# Design review: a nanobody against a Virgibacillus glyoxalase-family protein

The target is a glyoxalase/bleomycin resistance protein/dioxygenase superfamily protein from Virgibacillus, or possibly one domain of it.

Target sequence: MAFYYEKLDHVQLTAPKDEEQTAKAIYVHVLGFKEMNKPENLQKNGGIWLQSGDVHIHICVEEPFVPARKAHPAIYVKHLDELKQYLQDHDVAYLEDERWPNYKRFYVSDPFGNRLEFLEKS

Starting nanobody (VHH): QVQLQESGGGLVQPGGSLRLSCAASGTFDTNYYQGWYRQAPGKERELVASIFGRVLTVYAESVEGRFTISRDNVKNTLYLQMNSLKPEDTAMYYCRDGKTQSWGQGTQVTVSS

The predicted pose of the binder on its target:
Amino acid sequence: MAFYYEKLDHVQLTAPKDEEQTAKAIYVHVLGFKEMNKPENLQKNGGIWLQSGDVHIHICVEEPFVPARKAHPAIYVKHLDELKQYLQDHDVAYLEDERWPNYKRFYVSDPFGNRLEFLEKS
Amino acid sequence: QVQLQESGGGLVQPGGSLRLSCAASGTFDTNYYQGWYRQAPGKERELVASIFGRVLTVYAESVEGRFTISRDNVKNTLYLQMNSLKPEDTAMYYCRDGKTQSWGQGTQVTVSS
Repeated sequence: MAFYYEKLDHVQLTAPKDEEQTAKAIYVHVLGFKEMNKPENLQKNGGIWLQSGDVHIHICVEEPFVPARKAHPAIYVKHLDELKQYLQDHDVAYLEDERWPNYKRFYVSDPFGNRLEFLEKS
Repeated sequence: QVQLQESGGGLVQPGGSLRLSCAASGTFDTNYYQGWYRQAPGKERELVASIFGRVLTVYAESVEGRFTISRDNVKNTLYLQMNSLKPEDTAMYYCRDGKTQSWGQGTQVTVSS
């Protein structure tokens, strides 16, 4: 074939209108993502773009807002146990899952009910 | 749908304090945000403060250090303690539940000499 899929460039999640500061509380101030500049022509739409290394998350405004029930990104994390301890230290709830052999993983919900999966190979 | 009822607004002098209350018809789900918002005449509604989980709070820059959001799930009530009030804090204040996207009816805060 004359093309190939190279990588997942970003994942889009949604949030209610005017909640960018609420999103930053978890994604920037706890999870350590950096807020990235949006192209000028997209800034009026609200939302935020987030980056940590090669991990890119776009939070866009959705009205009416309804979080996905099951659909979610999964983020591979080096030193996952350190992230777990860090979340505990910040009183961020997580739900562990051991059903996948040879992987450690847990789920975190953002303030809007979006699910995030964090995992590492054992 | 959760029903939300704000109270505790009123007229206060600059430098004064008020505590707003938002009574909910059910328990707030701490896995979602709840927040206080305000709207002054001729302006858009803006975030004042939000709370997520037990301790994660966000404040508008204009109120940081003066206002404190808290939640009491025994009483099903969200609070906003407002200290060192300024005329610029004059607005209708609204409570919101992030899980249901519900709004309260609002309580007026007026800060004038």

All structures and binding effects here come from computation, not measurement. Numbering runs sequentially along each chain and follows no antibody scheme.

In the starting design, CDR1 lies against target loops around Pro16 and Pro111. CDR2 covers the target's helical stretch from Gln21 to Val30 and reaches Asp91. Framework Tyr37 and CDR3 Arg96 both engage target Glu19. Each candidate is compared with its parent, the best design so far.

## 1. Arg54Ala

Given Arg54Ala, the model would expect essentially unaltered binding. This CDR2 arginine forms a salt bridge with target Asp91, while alanine makes no lasting contact. The charge pair apparently contributes little, as is common when water competes for both partners. The parent stays.

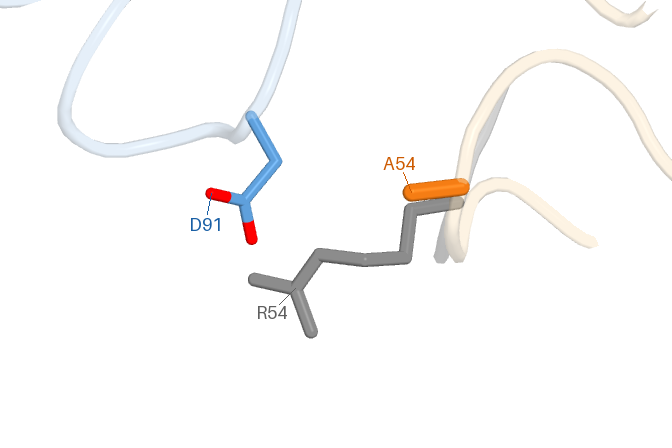
Arg54Ala beside target Asp91, with the old side chain gray, the new one orange and target residues blue. In every panel, a dashed line is a polar contact in that particular model; the description keeps to bonds found in a majority of the models.

## 2. Phe52Arg

The Phe52Arg substitution sharply reduces predicted affinity. In CDR2, phenylalanine rests against target Ile26, Asp110 and Pro111; with arginine, no reliable binding arrangement emerges. Despite the nearby aspartate, a flexible, charged chain seems a poor replacement for the ring. The parent is kept.

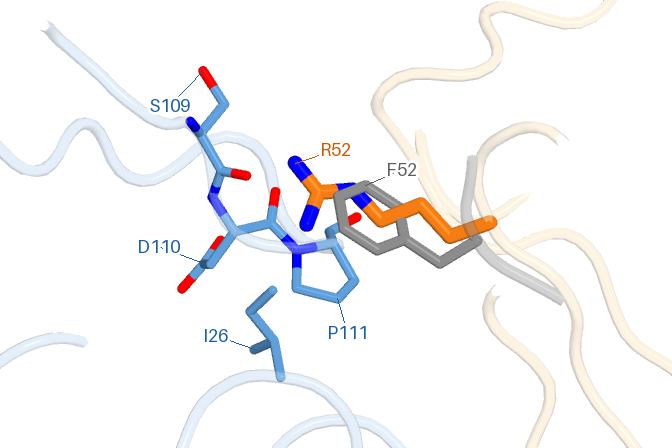
Phe52Arg laid onto the parent's pose, with target Ile26, Ser109, Asp110 and Pro111.

## 3. Tyr33Gln and Ser50Thr

With Tyr33Gln and Ser50Thr, the binder's modelled hold loosens greatly. In the parent, CDR1 Tyr33 contacts target Pro16, Glu19, Thr22, Pro111 and Phe112, hydrogen-bonds to Glu19 and makes a backbone-to-backbone hydrogen bond with Pro111. CDR2 Ser50 hydrogen-bonds to target Thr22. The candidate cannot be placed with confidence, and the effects of the two substitutions cannot be separated. Both are dropped.

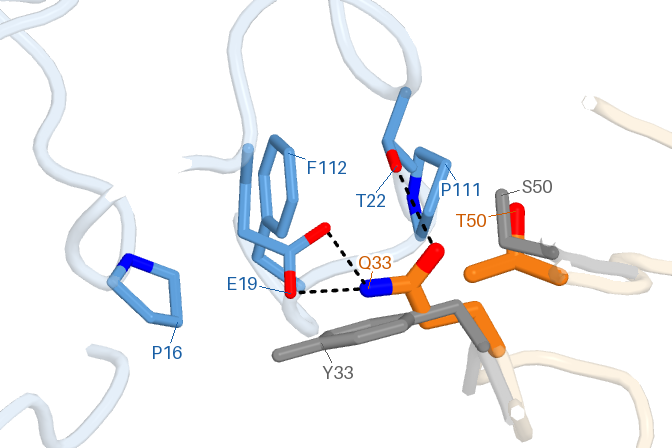
Tyr33Gln and Ser50Thr with target Pro16, Glu19, Thr22, Pro111 and Phe112.

## 4. Tyr33Arg

Given Tyr33Arg, the model would expect greatly diminished binding. Arginine could in principle pair with target Glu19, yet no dependable complex appears. It probably cannot reproduce tyrosine's combination of a broad ring against the target's prolines and a well-placed hydroxyl. Tyr33 remains.

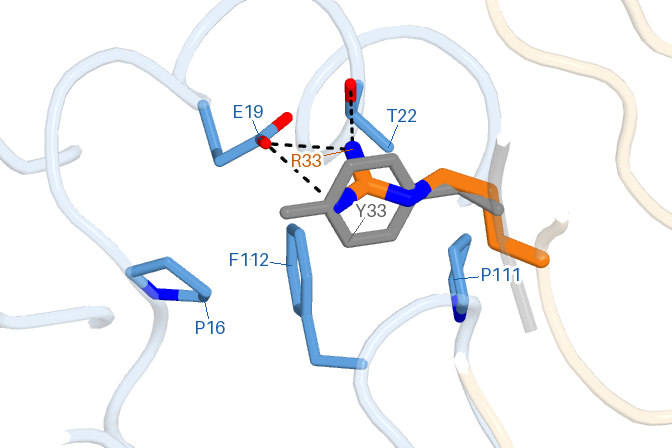
Tyr33Arg with target Pro16, Glu19, Thr22, Pro111 and Phe112.

## 5. Arg54Lys

The Arg54Lys substitution is roughly neutral for predicted affinity. Lysine keeps the positive charge but not the salt bridge to target Asp91, and it settles on no other partner. As with alanine, the bridge looks dispensable. The parent stays.

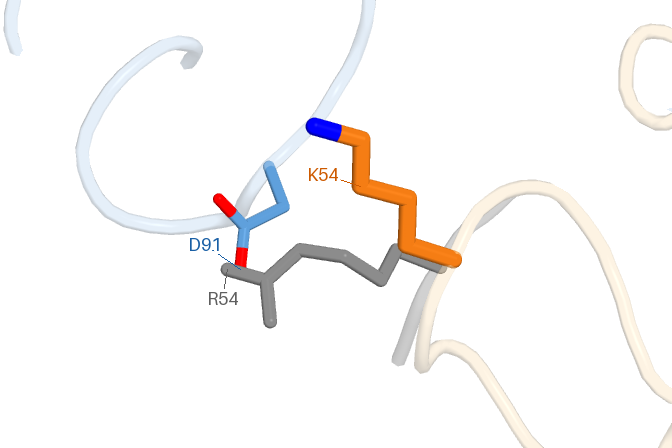
Arg54Lys beside target Asp91.

## 6. Phe52Tyr

With Phe52Tyr, the computed hold on the target is about the same. The ring still meets target Ile26, Asp110 and Pro111, and tyrosine adds a hydrogen bond to the backbone of target Ser109. Meanwhile, binder Leu56 loses contact with Ile26. That loss, or the cost of taking the hydroxyl out of water, may offset the new bond. Phe52 is retained.

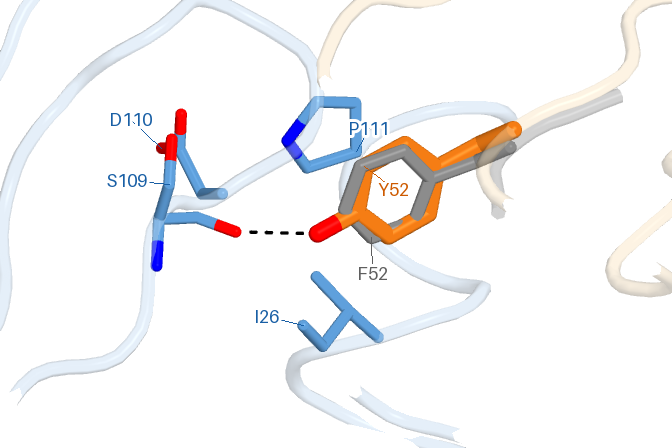
Phe52Tyr with target Ile26, Ser109, Asp110 and Pro111.

## 7. Tyr32Phe

Given Tyr32Phe, the model would expect improved binding. The CDR1 ring keeps its contacts with target Phe112 and Gly113 and now also reaches Pro67, while binder Gln101 picks up target Phe65. Removing the hydroxyl plausibly lets the ring settle better into this nonpolar patch. This candidate becomes the parent.

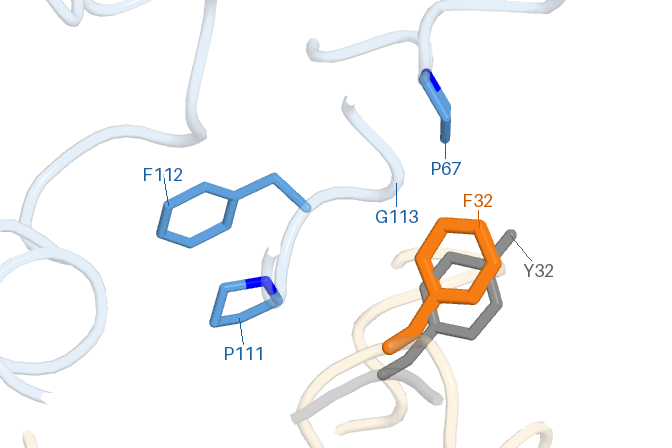
Tyr32Phe with target Pro67, Pro111, Phe112 and Gly113.

## 8. Val58Arg

The Val58Arg substitution greatly reduces predicted affinity. The CDR2 valine sits against Gln21 and Ala25 on the target helix, and the arginine candidate has no convincing docked structure. A long, charged side chain probably cannot fit this close to the helix. The parent is kept.

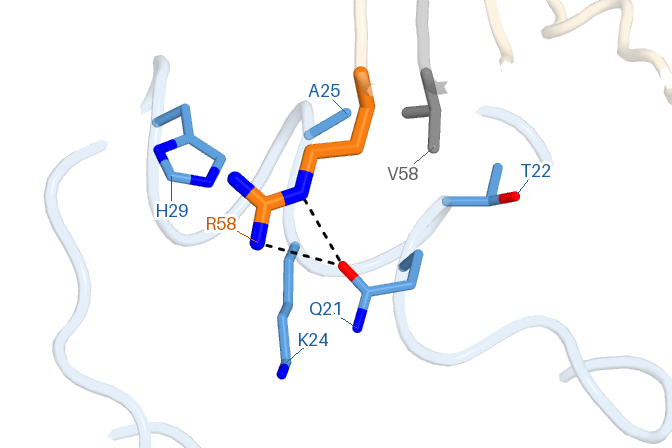
Val58Arg with target Gln21, Thr22, Lys24, Ala25 and His29.

## 9. Ser50Arg

With Ser50Arg, the modelled hold loosens severely. Serine hydrogen-bonds to target Thr22, whereas arginine leaves the binder's placement uncertain. Target Asp18 and Glu19 are nearby, but a site that suits serine likely lacks room for so large a residue. Ser50 remains.

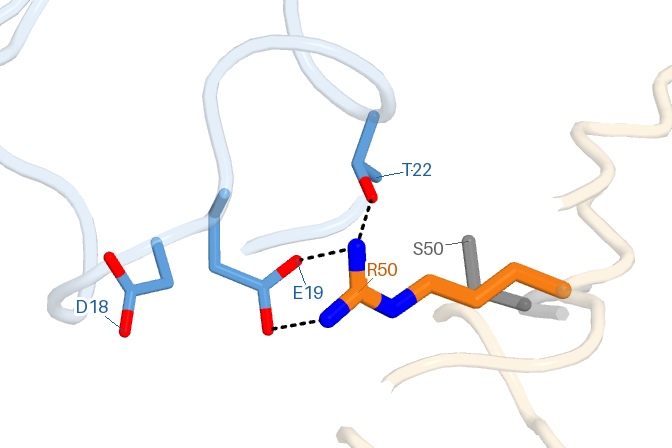
Ser50Arg with target Asp18, Glu19 and Thr22.

## 10. Phe52Leu

Given Phe52Leu, the model would expect much weaker binding. Leucine preserves hydrophobicity, yet no trustworthy complex forms. Since tyrosine is tolerated, the surface around target Ile26, Asp110 and Pro111 seems to prefer a flat aromatic face to a branched chain. The parent stays.

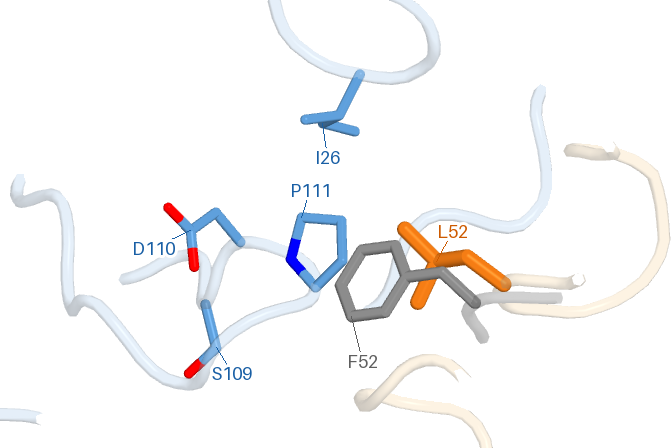
Phe52Leu with target Ile26, Ser109, Asp110 and Pro111.

## 11. Gln101Lys

The Gln101Lys substitution markedly reduces predicted affinity. In CDR3, glutamine lies against target Pro16 and Phe65; with lysine, the model finds no well-defined complex. A full charge may be costly beside these nonpolar residues. Gln101 is retained.

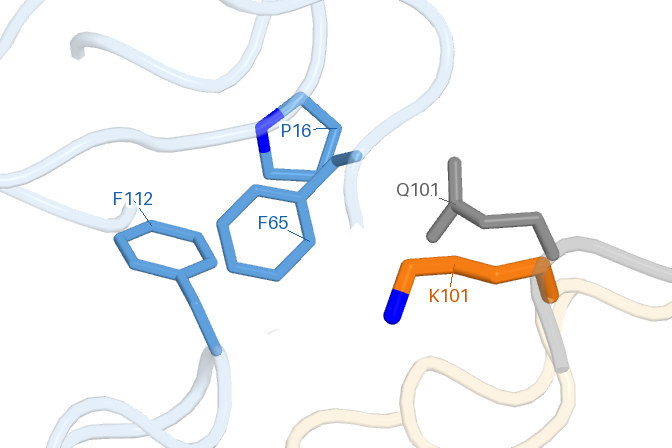
Gln101Lys with target Pro16, Phe65 and Phe112.

## 12. Phe52Ala

With Phe52Ala, the computed hold loosens. Alanine keeps only target Pro111, giving up Ile26 and Asp110. Binder Leu56 gains target Ala25, but binder Phe32 and Gln101 lose target Pro67 and Phe65, respectively. This suggests that the ring helps seat the wider interface, although the contacts do not explain why alanine costs less than leucine. The parent is kept.

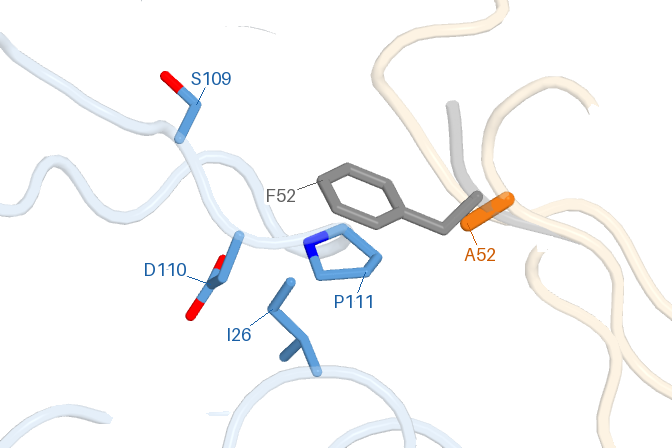
Phe52Ala with target Ile26, Ser109, Asp110 and Pro111.

## 13. Gly53Gln

Given Gly53Gln, the model would expect stronger binding. This CDR2 glycine has no persistent target contact, while glutamine reaches target Ala93, resting against it and hydrogen-bonding to its backbone. The new anchor appears to outweigh binder Leu56 losing target Ile26 and Val30. The candidate becomes the parent, carrying Phe32 and Gln53.

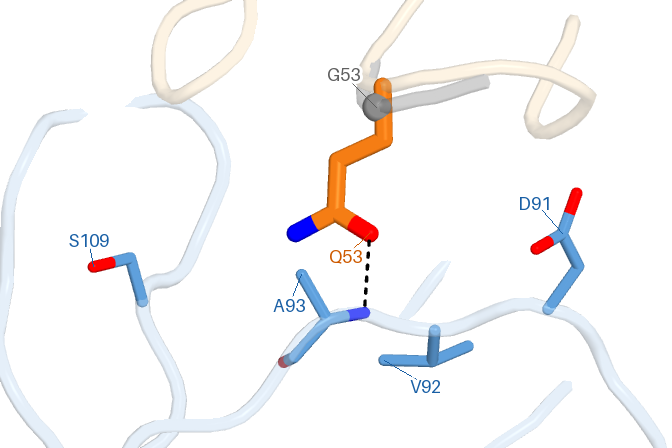
Gly53Gln with target Asp91, Val92, Ala93 and Ser109.

## 14. Tyr33His

The Tyr33His substitution substantially reduces predicted affinity. Histidine keeps most of tyrosine's contacts, including the hydrogen bond to target Glu19, and adds another to the backbone of target Pro111. However, it no longer touches target Pro16, and binder Ser50 loses its bond to target Thr22. The smaller, more polar ring probably fills the site less well, though these changes only partly explain so large a drop. Tyr33 stays.

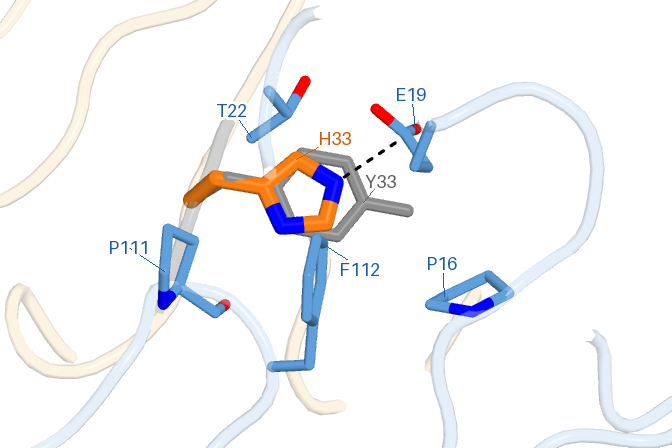
Tyr33His with target Pro16, Glu19, Thr22, Pro111 and Phe112.

## 15. Phe52Ile and Arg54Asn

With Phe52Ile and Arg54Asn, the modelled hold loosens greatly. Phe52 in this parent contacts target Ser109, Asp110 and Pro111, of which isoleucine keeps only Pro111. Asparagine gives up the salt bridge to target Asp91. Binder Leu56 regains target Val30, but Phe32 leaves target Pro67, and Ser50 and Gln53 lose their hydrogen bonds to target Thr22 and Ala93.

Earlier candidates make the missing ring the likelier cause, but neither substitution is tested alone. Both are dropped.

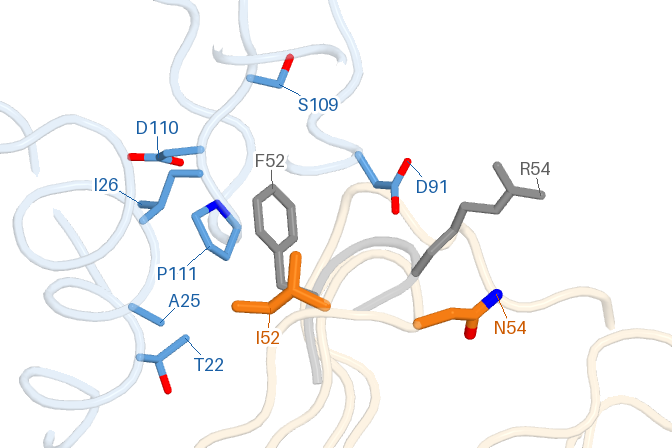
Phe52Ile and Arg54Asn with target Thr22, Ala25, Ile26, Asp91, Ser109, Asp110 and Pro111.

## 16. Val55Ser and Val58Ala

Given Val55Ser and Val58Ala, the model would expect improved binding. CDR2 position 55 only grazes target His90 and Asp91, whether valine or serine. Ala58 keeps target Gln21 but loses Ala25, while binder Ser50 now nestles against target Thr22 and Leu56 recovers target Val30. Smaller side chains may let CDR2 settle more snugly on the helix, though neither substitution can be credited separately. Both are carried forward.

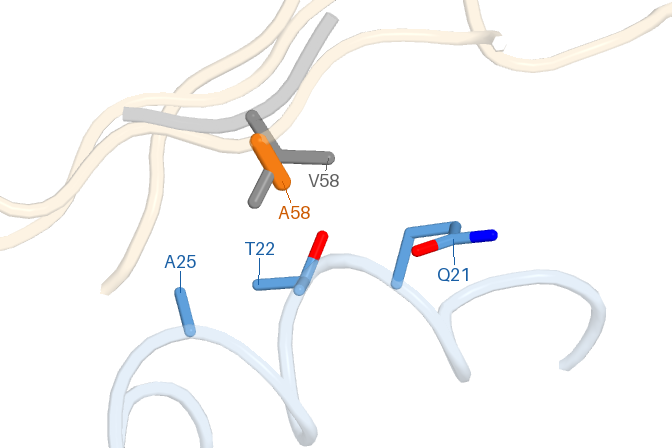
Val58Ala with target Gln21, Thr22 and Ala25.

## The resulting design

The best design combines Tyr32Phe, Gly53Gln, Val55Ser and Val58Ala. It is predicted to bind far better than the starting nanobody, and its interface is modelled with confidence.

Final sequence: QVQLQESGGGLVQPGGSLRLSCAASGTFDTNFYQGWYRQAPGKERELVASIFQRSLTAYAESVEGRFTISRDNVKNTLYLQMNSLKPEDTAMYYCRDGKTQSWGQGTQVTVSS

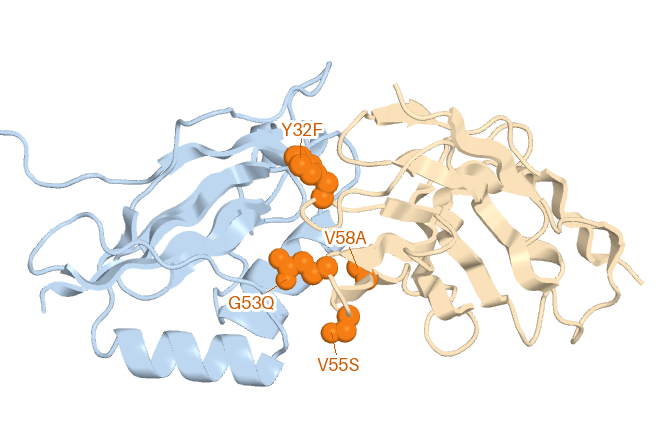
The whole final complex, with the target pale blue, the binder pale orange and side chains that differ from the start as orange spheres.

## What this target wants from a binder

The predictions favor an aromatic core around target Pro111 and Phe112. Binder position 33 does best as tyrosine, which spans both residues and hydrogen-bonds to target Glu19, as does binder Tyr37. Position 52 calls for phenylalanine or tyrosine against target Asp110 and Pro111. At position 32, phenylalanine is preferred to tyrosine beside target Pro67 and Phe112.

Around that core, the predictions favor glutamine at binder position 53 to reach the backbone of target Ala93, and retaining Gln101 against target Pro16 and Phe65. Compact residues suit the target helix, with binder Ser50 at Thr22 and Ala58 at Gln21, although the evidence for alanine comes only in combination with Ser55. Binder Leu56, never varied, covers target Ile26, Val30 and Val92. Position 54 is permissive, and its salt bridge appears optional.

The modelled results argue against histidine at binder position 33, aliphatic residues at 52, arginine at 33, 50, 52 or 58, and lysine at 101. Despite the target's acidic residues, every added positive charge is predicted to weaken binding sharply.